The target is an archaeal nascent polypeptide-associated complex protein, of a family known for meeting new protein chains as they leave the ribosome. The binding site spans its flexible N-terminal segment, the helix that follows, and a β-sheet face rich in methionine and glutamine.

Target sequence: MLGRKMSPRALARTLKRMGITVKEIPDATEVTIRTGTEIIVIEEPKIQVMKMQGEEIFQITGKTVRKPLVVEERIEIPDEDVKLVAEQVGCSLEEAEKALIESKGDIAEAIIRLRAEKK

The starting design is a 68-residue minibinder that contacts the target through five β-strands.

Starting sequence: QEEWEYEFSFNHRMKDEDGNKYYIETRTYKSKDSNRIYLVLNIYSDDGYIYIEFEDGDVIYAEEKERQ

The predicted pose of the binder on its target:
């Protein structure tokens, strides 16, 4: 038996009855997948999402770039460095610590930054 | 005219709330000449099938066929 063309309305009703939706996610600029060992970035992706009874299935195509995992290392700032910056600038320990974190542990940069802010 | 290159496919099994079983097959193609995506979706059941073509997420064709 030959297939019959479905109208848009008939198709929508049938898919709704089956609990199936298919949509595109427009205007996506990238997809990022973080794994335990790497970061996968899909650039300028075309993304279609099929939802079936509480499951969403993503179909993603695009240029794939694989990067090493960028670990945001907890920058452990020694208490003595925090005290040094605070004494040199005349600021609170909290302010000194924040500046050191923002300067990635660089005492000279933290001092310069804080002094610029006080002017 | 426009050349399409197969990208990937997957299959999925599901049941609706009445227990009817479906087998779903997808095939995704990318245009060699543009950044367009073509998707074929087949839905098979004991009663027949539904065949749907999408281009960049828009339905461009659909048909159904009963098994009997």
């Amino acid at each position: 038996m030959l297939g019959r063309k479905m109208s848009p309305r008939a198709l929508a009703r049938t898919l709704k009855r089956m609990g199936i939706t298919v949509k595109e996610i427009p205007d996506a600029t990238e997809v990022t997948i973080r794994t335990g060992t790497e970061i996968i970035v899909i650039e300028e992706p075309k993304i279609q999402v099929m939802k079936m009874q509480g499951e969403e299935i993503f179909q993603i195509t695009g240029k794939t770039v694989r990067k090493p995992l960028v670990v945001e290392e907890r920058i452990e700032i020694p208490d003595e460095d925090v005290k040094l910056v605070a004494e040199q600038v005349g600021c609170s320990l909290e302010e000194a610590e924040k500046a050191l974190i923002e300067s990635k542990g660089d005492i000279a940069e933290a001092i310069i930054r804080l002094r610029a802010e006080k002017k | 005219q426009e050349e399409w290159e197969y990208e990937f496919s997957f299959n999925h099994r599901m049941k609706d709330e009445d227990g009817n079983k479906y087998y779903i097959e997808t095939r995704t193609y990318k245009s060699k000449d543009s950044n367009r995506i073509y998707l074929v979706l087949n839905i098979y059941s004991d009663d027949g099938y539904i065949y749907i073509e999408f281009e960049d997420g828009d339905v461009i064709y659909a048909e159904e066929k009963e098994r009997q």

Every structure and outcome here is a computer prediction, with nothing measured at the bench. Each candidate is made from, and compared with, the best design so far, called the template. Mutations are always in the binder.

## Candidate 1

My read on Glu55 to Ile: probably a gain in predicted affinity. Neither side chain keeps a steady contact with the target from this spot on strand 4. Elsewhere, binder Asp16 gains a salt bridge to target Arg17, and binder Gly57 a backbone hydrogen bond to target Gln48. Isoleucine favors β-structure, so it may help indirectly by settling the strand. This candidate becomes the template.

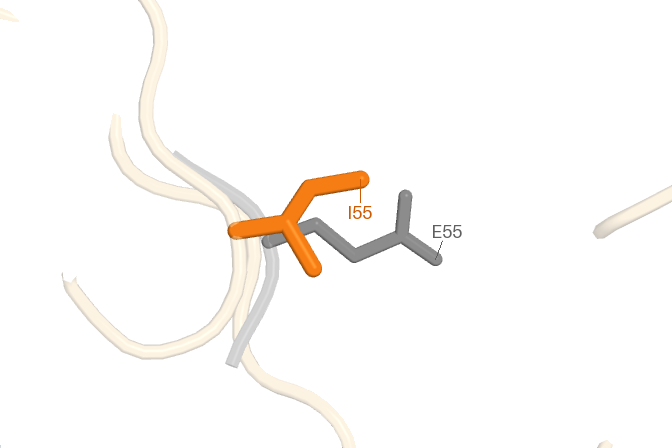
Binder Glu55 to Ile, with no target residue near enough to draw; close-ups show old side chains in gray, new ones in orange and target residues in blue. In every panel, a dashed line is a polar contact in that particular model; the text follows the consensus of the predictions, so the two can differ.

## Candidate 2

Should Asp16 to His, Lys30 to Phe, Asn35 to Gly and Ala62 to Ile be adopted, the target is predicted to be held far more weakly. No reliable pose emerges. In the template, Asp16 pairs with target Arg17, Lys30 and Asn35 only graze the target, and Ala62 bonds backbone to backbone with target Met6 while packing against Leu11. A bulkier isoleucine might crowd that pairing, but no single mutation can be blamed. The template stays.

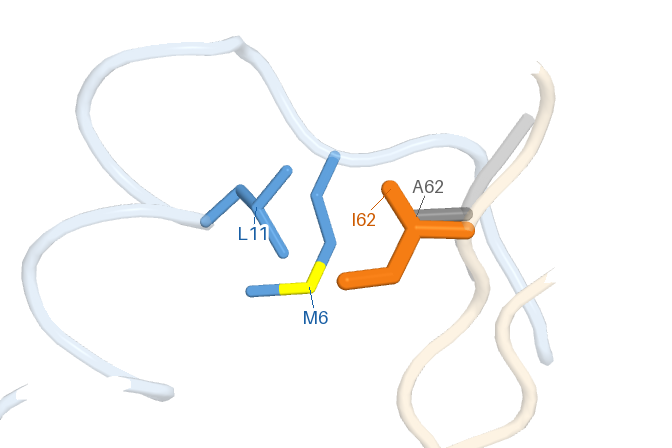
Binder Ala62 to Ile, beside target Met6 and Leu11.

## Candidate 3

Today's look is at Leu39 to Gln, and the predicted call is reduced binding. Leucine on strand 3 packs against target Val22, whereas glutamine hydrogen-bonds to target Gln48 and Gln59. The template's own hydrogen bonds to those two residues disappear, as does the salt bridge to target Arg17. The amide seems to displace existing partners while giving up hydrophobic contact, and it is not kept.

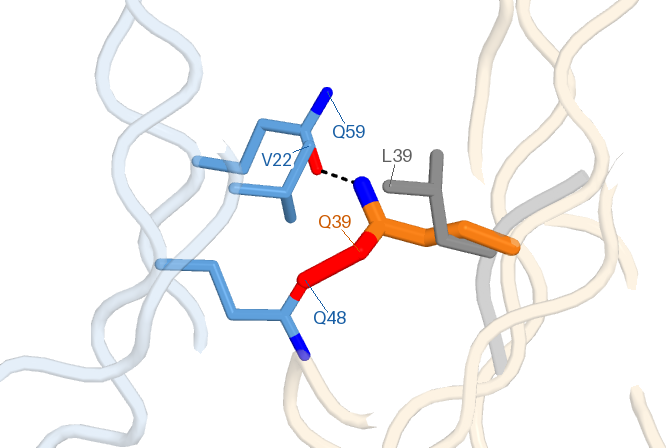
Binder Leu39 to Gln, with target Val22, Gln48 and Gln59.

## Candidate 4

Judged against the template, Ile24 to Val confers essentially no change in predicted binding. Both side chains pack against target Met52 from strand 2, so the extra carbon looks dispensable. Small gains around binder Thr28 and Asn35 accompany lost contact with target Met1. The template is unchanged.

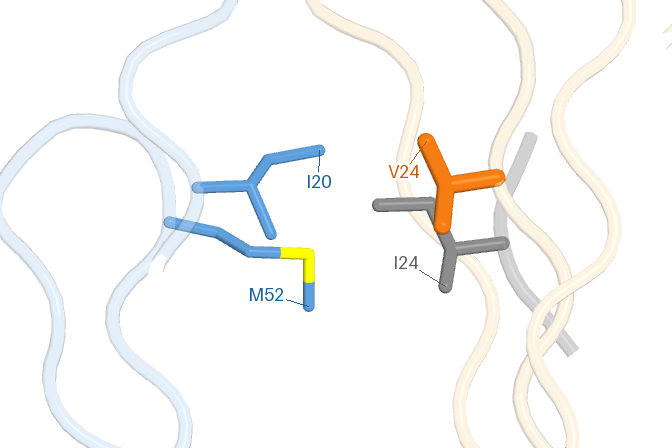
Binder Ile24 to Val, near target Ile20 and Met52.

## Candidate 5

Predicted binding after Asp16 to Tyr: unchanged, tentatively. The end of strand 1 gives up its salt bridge to target Arg17. Tyrosine instead packs against target Met18 and Gln53 and hydrogen-bonds to the Met18 backbone. With a few contacts fading elsewhere, this looks like an even trade, and Asp16 stays.

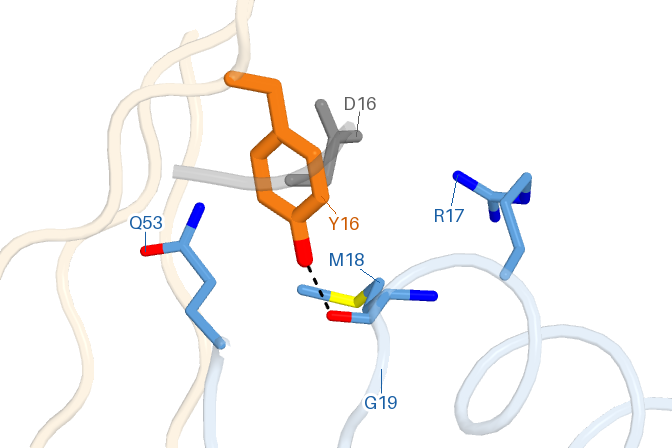
Binder Asp16 to Tyr, with target Arg17, Met18 and Gln53.

## Candidate 6

My read on Ile37 to Leu: probably no real difference in modelled affinity. Either isomer rests on target Lys46 and Gln48 from strand 3, offering a similar nonpolar surface to their side-chain stems. Binder Lys65 picks up target Leu2, to no evident effect. The template stands.

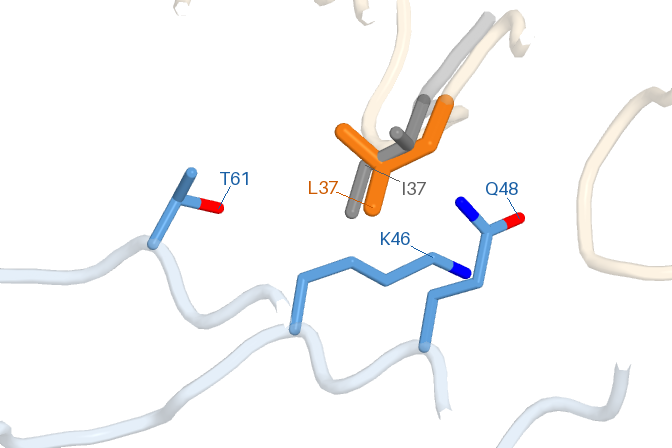
Binder Ile37 to Leu, with target Lys46, Gln48 and Thr61.

## Candidate 7

With Tyr22 to Lys, the target is expected to be held about equally tightly. Tyrosine on strand 2 hydrogen-bonds to target Arg17 and packs against Met18. Lysine keeps only the packing, presumably through its long carbon chain, while binder Glu17 makes contact with the arginine. The ring appears optional, though the mutation is not adopted.

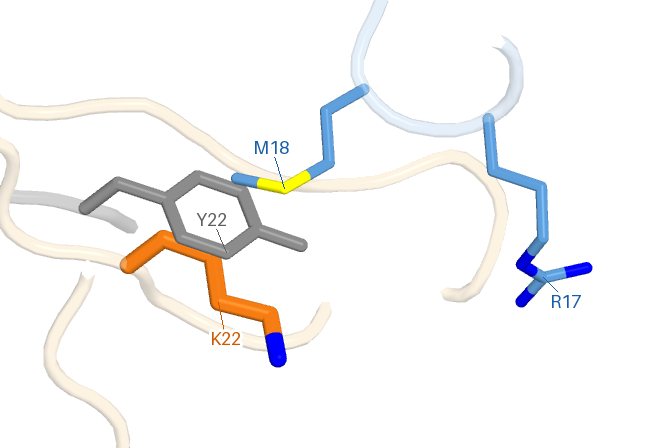
Binder Tyr22 to Lys, beside target Arg17 and Met18.

## Candidate 8

A look at Thr28 to Gln returns a predicted call of reduced binding. Threonine on strand 2 hydrogen-bonds to target Gln59, while glutamine only brushes Gln59 and Thr61. Binder Ile37 also loses target Gln48, and the Arg17 salt bridge goes. The longer, flexible side chain apparently gives up a contact without supplying a replacement. Thr28 remains in the template.

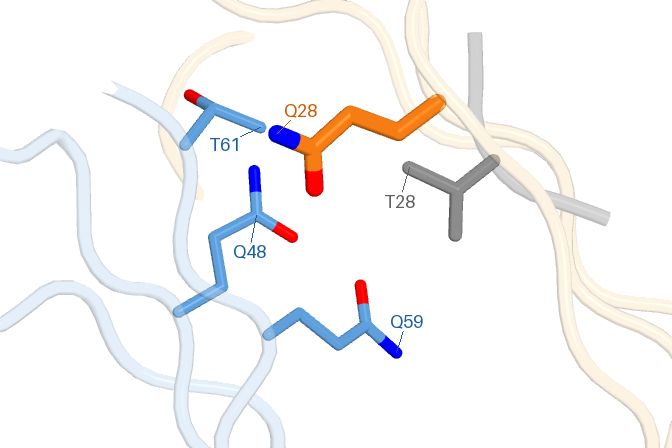
Binder Thr28 to Gln, with target Gln48, Gln59 and Thr61.

## Candidate 9

Against the template, Phe10 to Ile confers no real change in computed binding. The ring on strand 1 lies against target Met50 and Ile57, whereas isoleucine just reaches Ile57 and Gln59. The contacts do not explain why the lost packing costs so little. The template is retained.

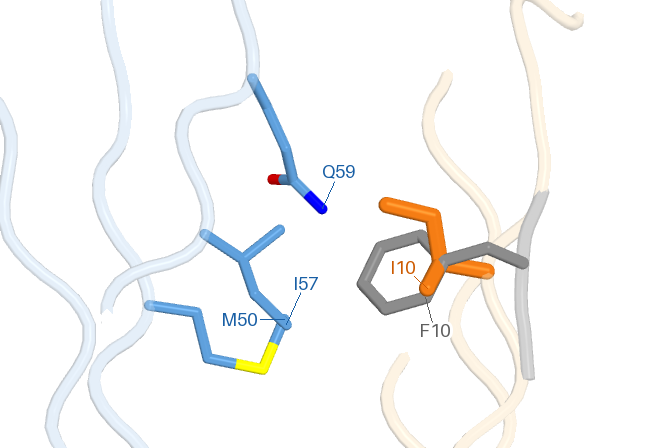
Binder Phe10 to Ile, with target Met50, Ile57 and Gln59.

## Candidate 10

Modelled binding after Lys15 to Thr: about the same, tentatively. Lysine on strand 1 hardly meets target Gln53, and threonine forms a backbone hydrogen bond to it. The starting design makes that bond with lysine, so it does not require threonine. Contact with target Met1 slips, and the mutation is set aside.

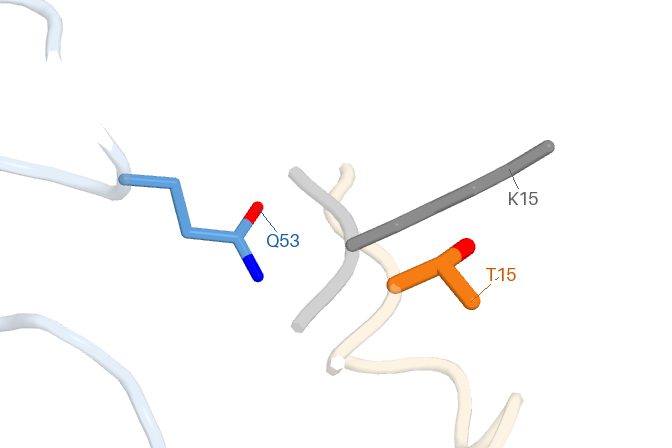
Binder Lys15 to Thr, next to target Gln53.

## Candidate 11

My read on Met14 to Leu, Ile24 to Val, Thr28 to Phe and Asp56 to Asn together: probably a gain in predicted affinity. Leu14 keeps methionine's contacts with target Ile20 and Gln53 and adds Met18 and Met52. Val24 still touches target Met52. Phe28 packs against target Gln59 in place of threonine's hydrogen bond, and neighboring binder Tyr29 now bonds to Gln59 through its backbone. Loop residue Asn56 gives up aspartate's salt bridge to target Lys46.

Broader hydrophobic packing plausibly outweighs the lost polar contacts. Val24 is neutral alone, and the other mutations cannot be credited separately. All four enter the template.

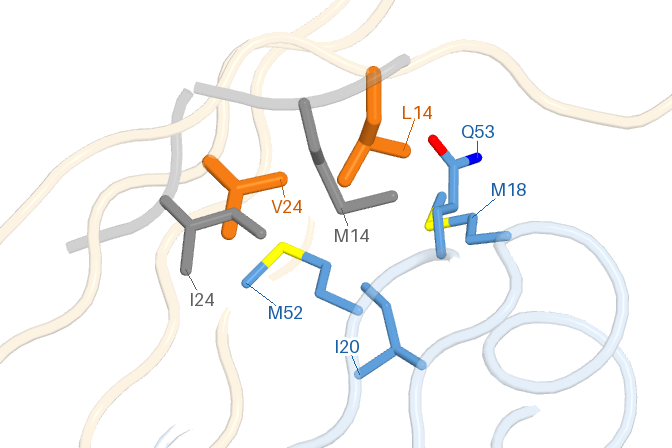
Binder Met14 to Leu and Ile24 to Val, among target Met18, Ile20, Met52 and Gln53.

## Candidate 12

Should Lys65 to Phe be adopted, the predicted hold on the target becomes far weaker. Lysine on strand 5 only skims target Leu2 and Gly3, yet the mutant has no dependable pose. Such light contact does not explain the drop. A bulky ring might disturb the adjacent backbone pairing with the target's N-terminal segment. Lys65 stays.

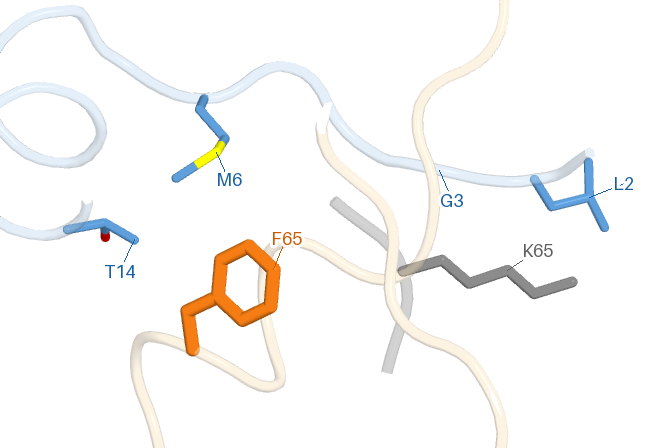
Binder Lys65 to Phe, laid onto the template's pose, with target Leu2, Gly3, Met6 and Thr14.

## Candidate 13

Another look at Ile37 to Leu, on the current template, gives a predicted call of enhanced binding. Both isomers now pack against target Lys46, Ile47, Gln48, Gln59 and Thr61. Nearby, binder Leu39 shifts from target Gln48 to Met50, and binder Asn56 gains a backbone hydrogen bond to Gln48, though binder Asn35 loses one to Thr61.

This swap is neutral in candidate 6, so leucine's shape may suit the surroundings created by candidate 11. Leu37 joins the template.

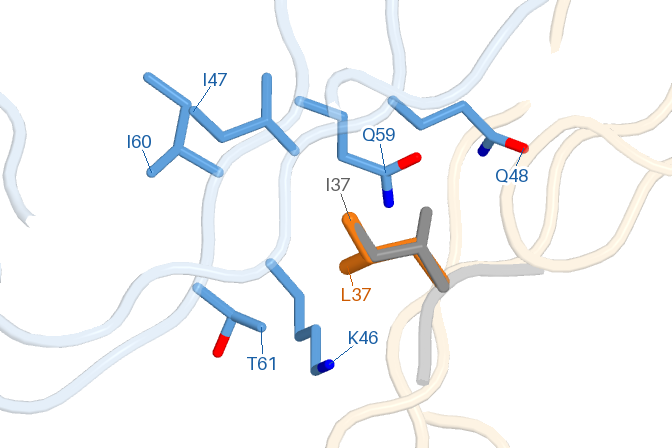
Binder Ile37 to Leu, with target Lys46, Ile47, Gln48, Gln59 and Thr61.

## Candidate 14

Judged against the template, His12 to Arg confers improved predicted binding. Both residues pack against target Met52 from strand 1, but histidine's hydrogen bond to target Glu55 becomes a salt bridge. Arginine likely suits this spot because its stem covers the methionine while its charged tip meets the acid. Binder Phe8 and Ile50 also gain packing on target Ile57 and Met6, respectively. Arg12 is carried forward.

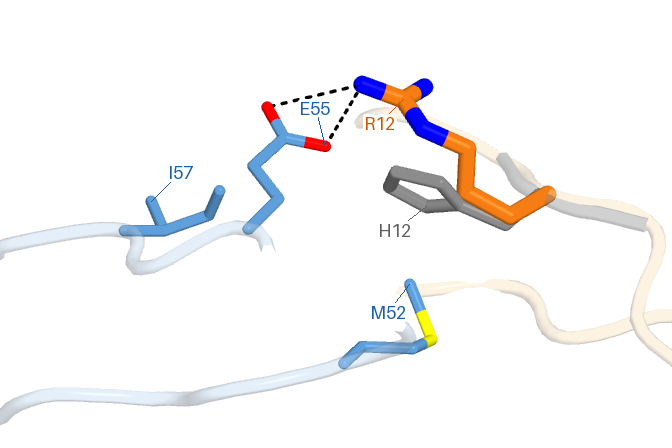
Binder His12 to Arg, with target Met52, Glu55 and Ile57.

## Candidate 15

Predicted binding after Phe10 to Ile, on this newer template: unchanged, tentatively. This time isoleucine preserves the packing against target Met50 and Ile57, and binder Phe28 also reaches Ile57. Along with candidate 9, this suggests that an aromatic ring is not required here. The template keeps Phe10.

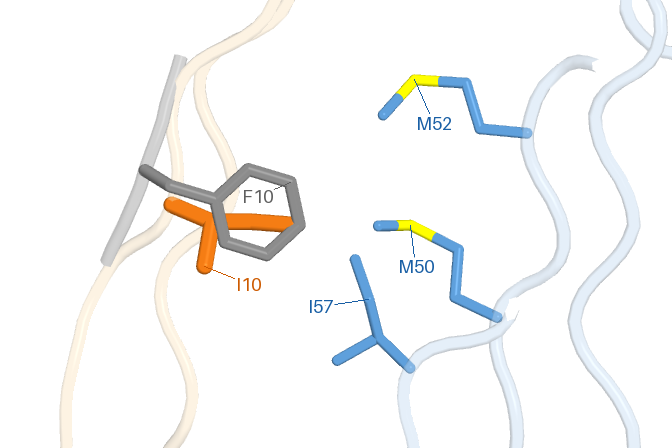
Binder Phe10 to Ile, with target Met50, Met52 and Ile57.

## Candidate 16

My read on Tyr29 to Asn, Leu37 to Met, Ile43 to Val and Glu63 to Thr: probably a large loss in predicted affinity. Asn29 keeps the backbone bond to target Gln59, Val43 still touches target Met18, and Thr63 packs against target Arg4, which glutamate only grazes. Met37 loses target Gln48. Strand 1 rearranges, with binder Tyr6 taking over target Gln59 from binder Glu7, and contacts with target Ile20 and Ile57 fading.

These modest changes do not fully explain the drop or identify its source. None of the mutations is kept.

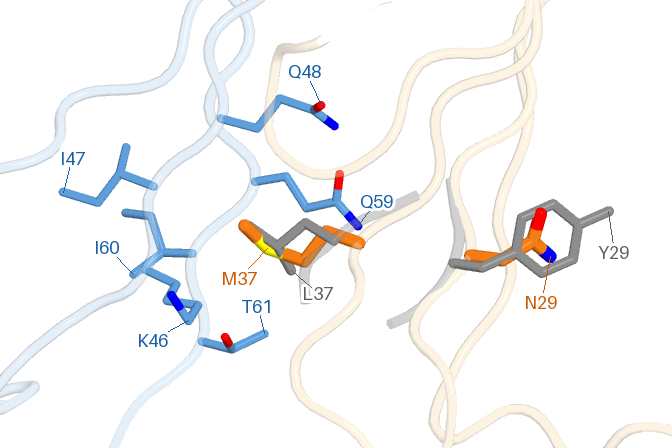
Binder Leu37 to Met and Tyr29 to Asn, with target Lys46, Gln48, Gln59 and Thr61.

## Candidate 17

With Phe10 to Lys, Lys15 to Leu, Glu17 to Ala and Phe28 to Tyr, the target is expected to be held far more weakly. The model finds no convincing pose. In the template, Lys15 and Glu17 are peripheral, while Phe10 packs against target Met50 and Ile57, and Phe28 against Met50 and Gln59. Adding a charge and a hydroxyl around that nonpolar patch is a plausible cause, though neither is tested alone. The template stays.

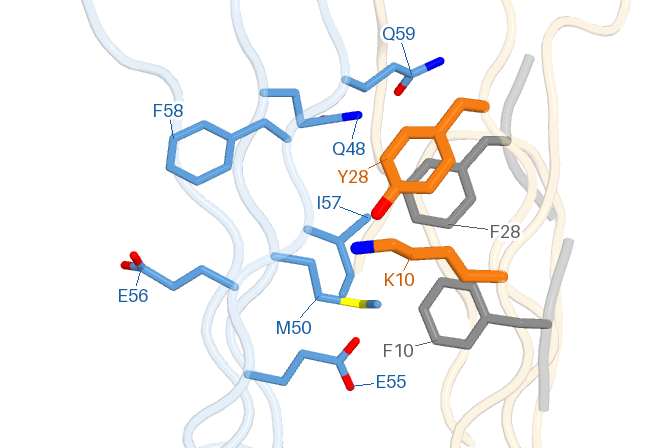
Binder Phe10 to Lys and Phe28 to Tyr, laid onto the template's pose, with target Gln48, Met50, Ile57 and Gln59.

## The resulting design

Candidate 14 is the best overall, with a confidently modelled interface and far better predicted binding than the start. It carries His12 to Arg, Met14 to Leu, Ile24 to Val, Thr28 to Phe, Ile37 to Leu, Glu55 to Ile and Asp56 to Asn.

Final sequence: QEEWEYEFSFNRRLKDEDGNKYYVETRFYKSKDSNRLYLVLNIYSDDGYIYIEFINGDVIYAEEKERQ

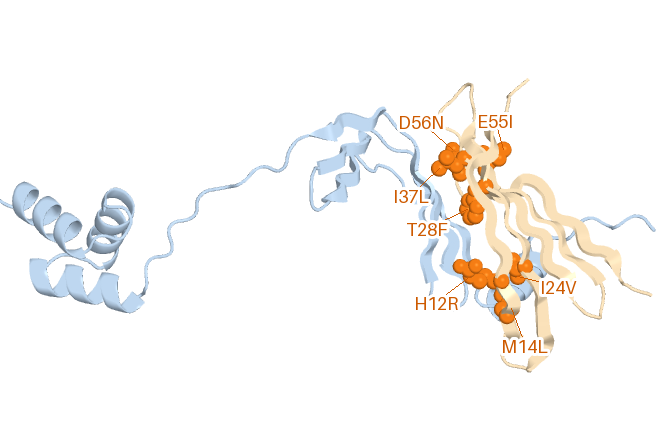
The final complex, with the target in pale blue, the binder in pale orange and side chains that differ from the start as orange spheres.

## What this target wants

The predictions favor broad hydrophobic coverage of the target's sheet. Binder Phe10, Phe28, Leu39 and Leu41 surround target Met50, while binder Leu14 and Val24 cover Met52. Binder Leu37 lies across the stems of target Lys46, Gln48 and Gln59. On the target's helix, binder Ile52 and Val59 meet Leu11, and binder Ile43 meets Met18.

Around this core, the predictions favor arginine at binder position 12, facing target Glu55, and a β-favoring isoleucine at binder position 55. They also retain the backbone pairing of binder Ala62 and Glu64 with target Met6 and Arg4. There is latitude for Ile at binder position 10, Thr at 15, Tyr at 16, Lys at 22, and either Ile or Val at 24.

The predictions disfavor glutamine at binder positions 28 and 39, and phenylalanine at 65. A charge at position 10 and extra bulk at 62 are suspect too, though each appears only alongside other mutations.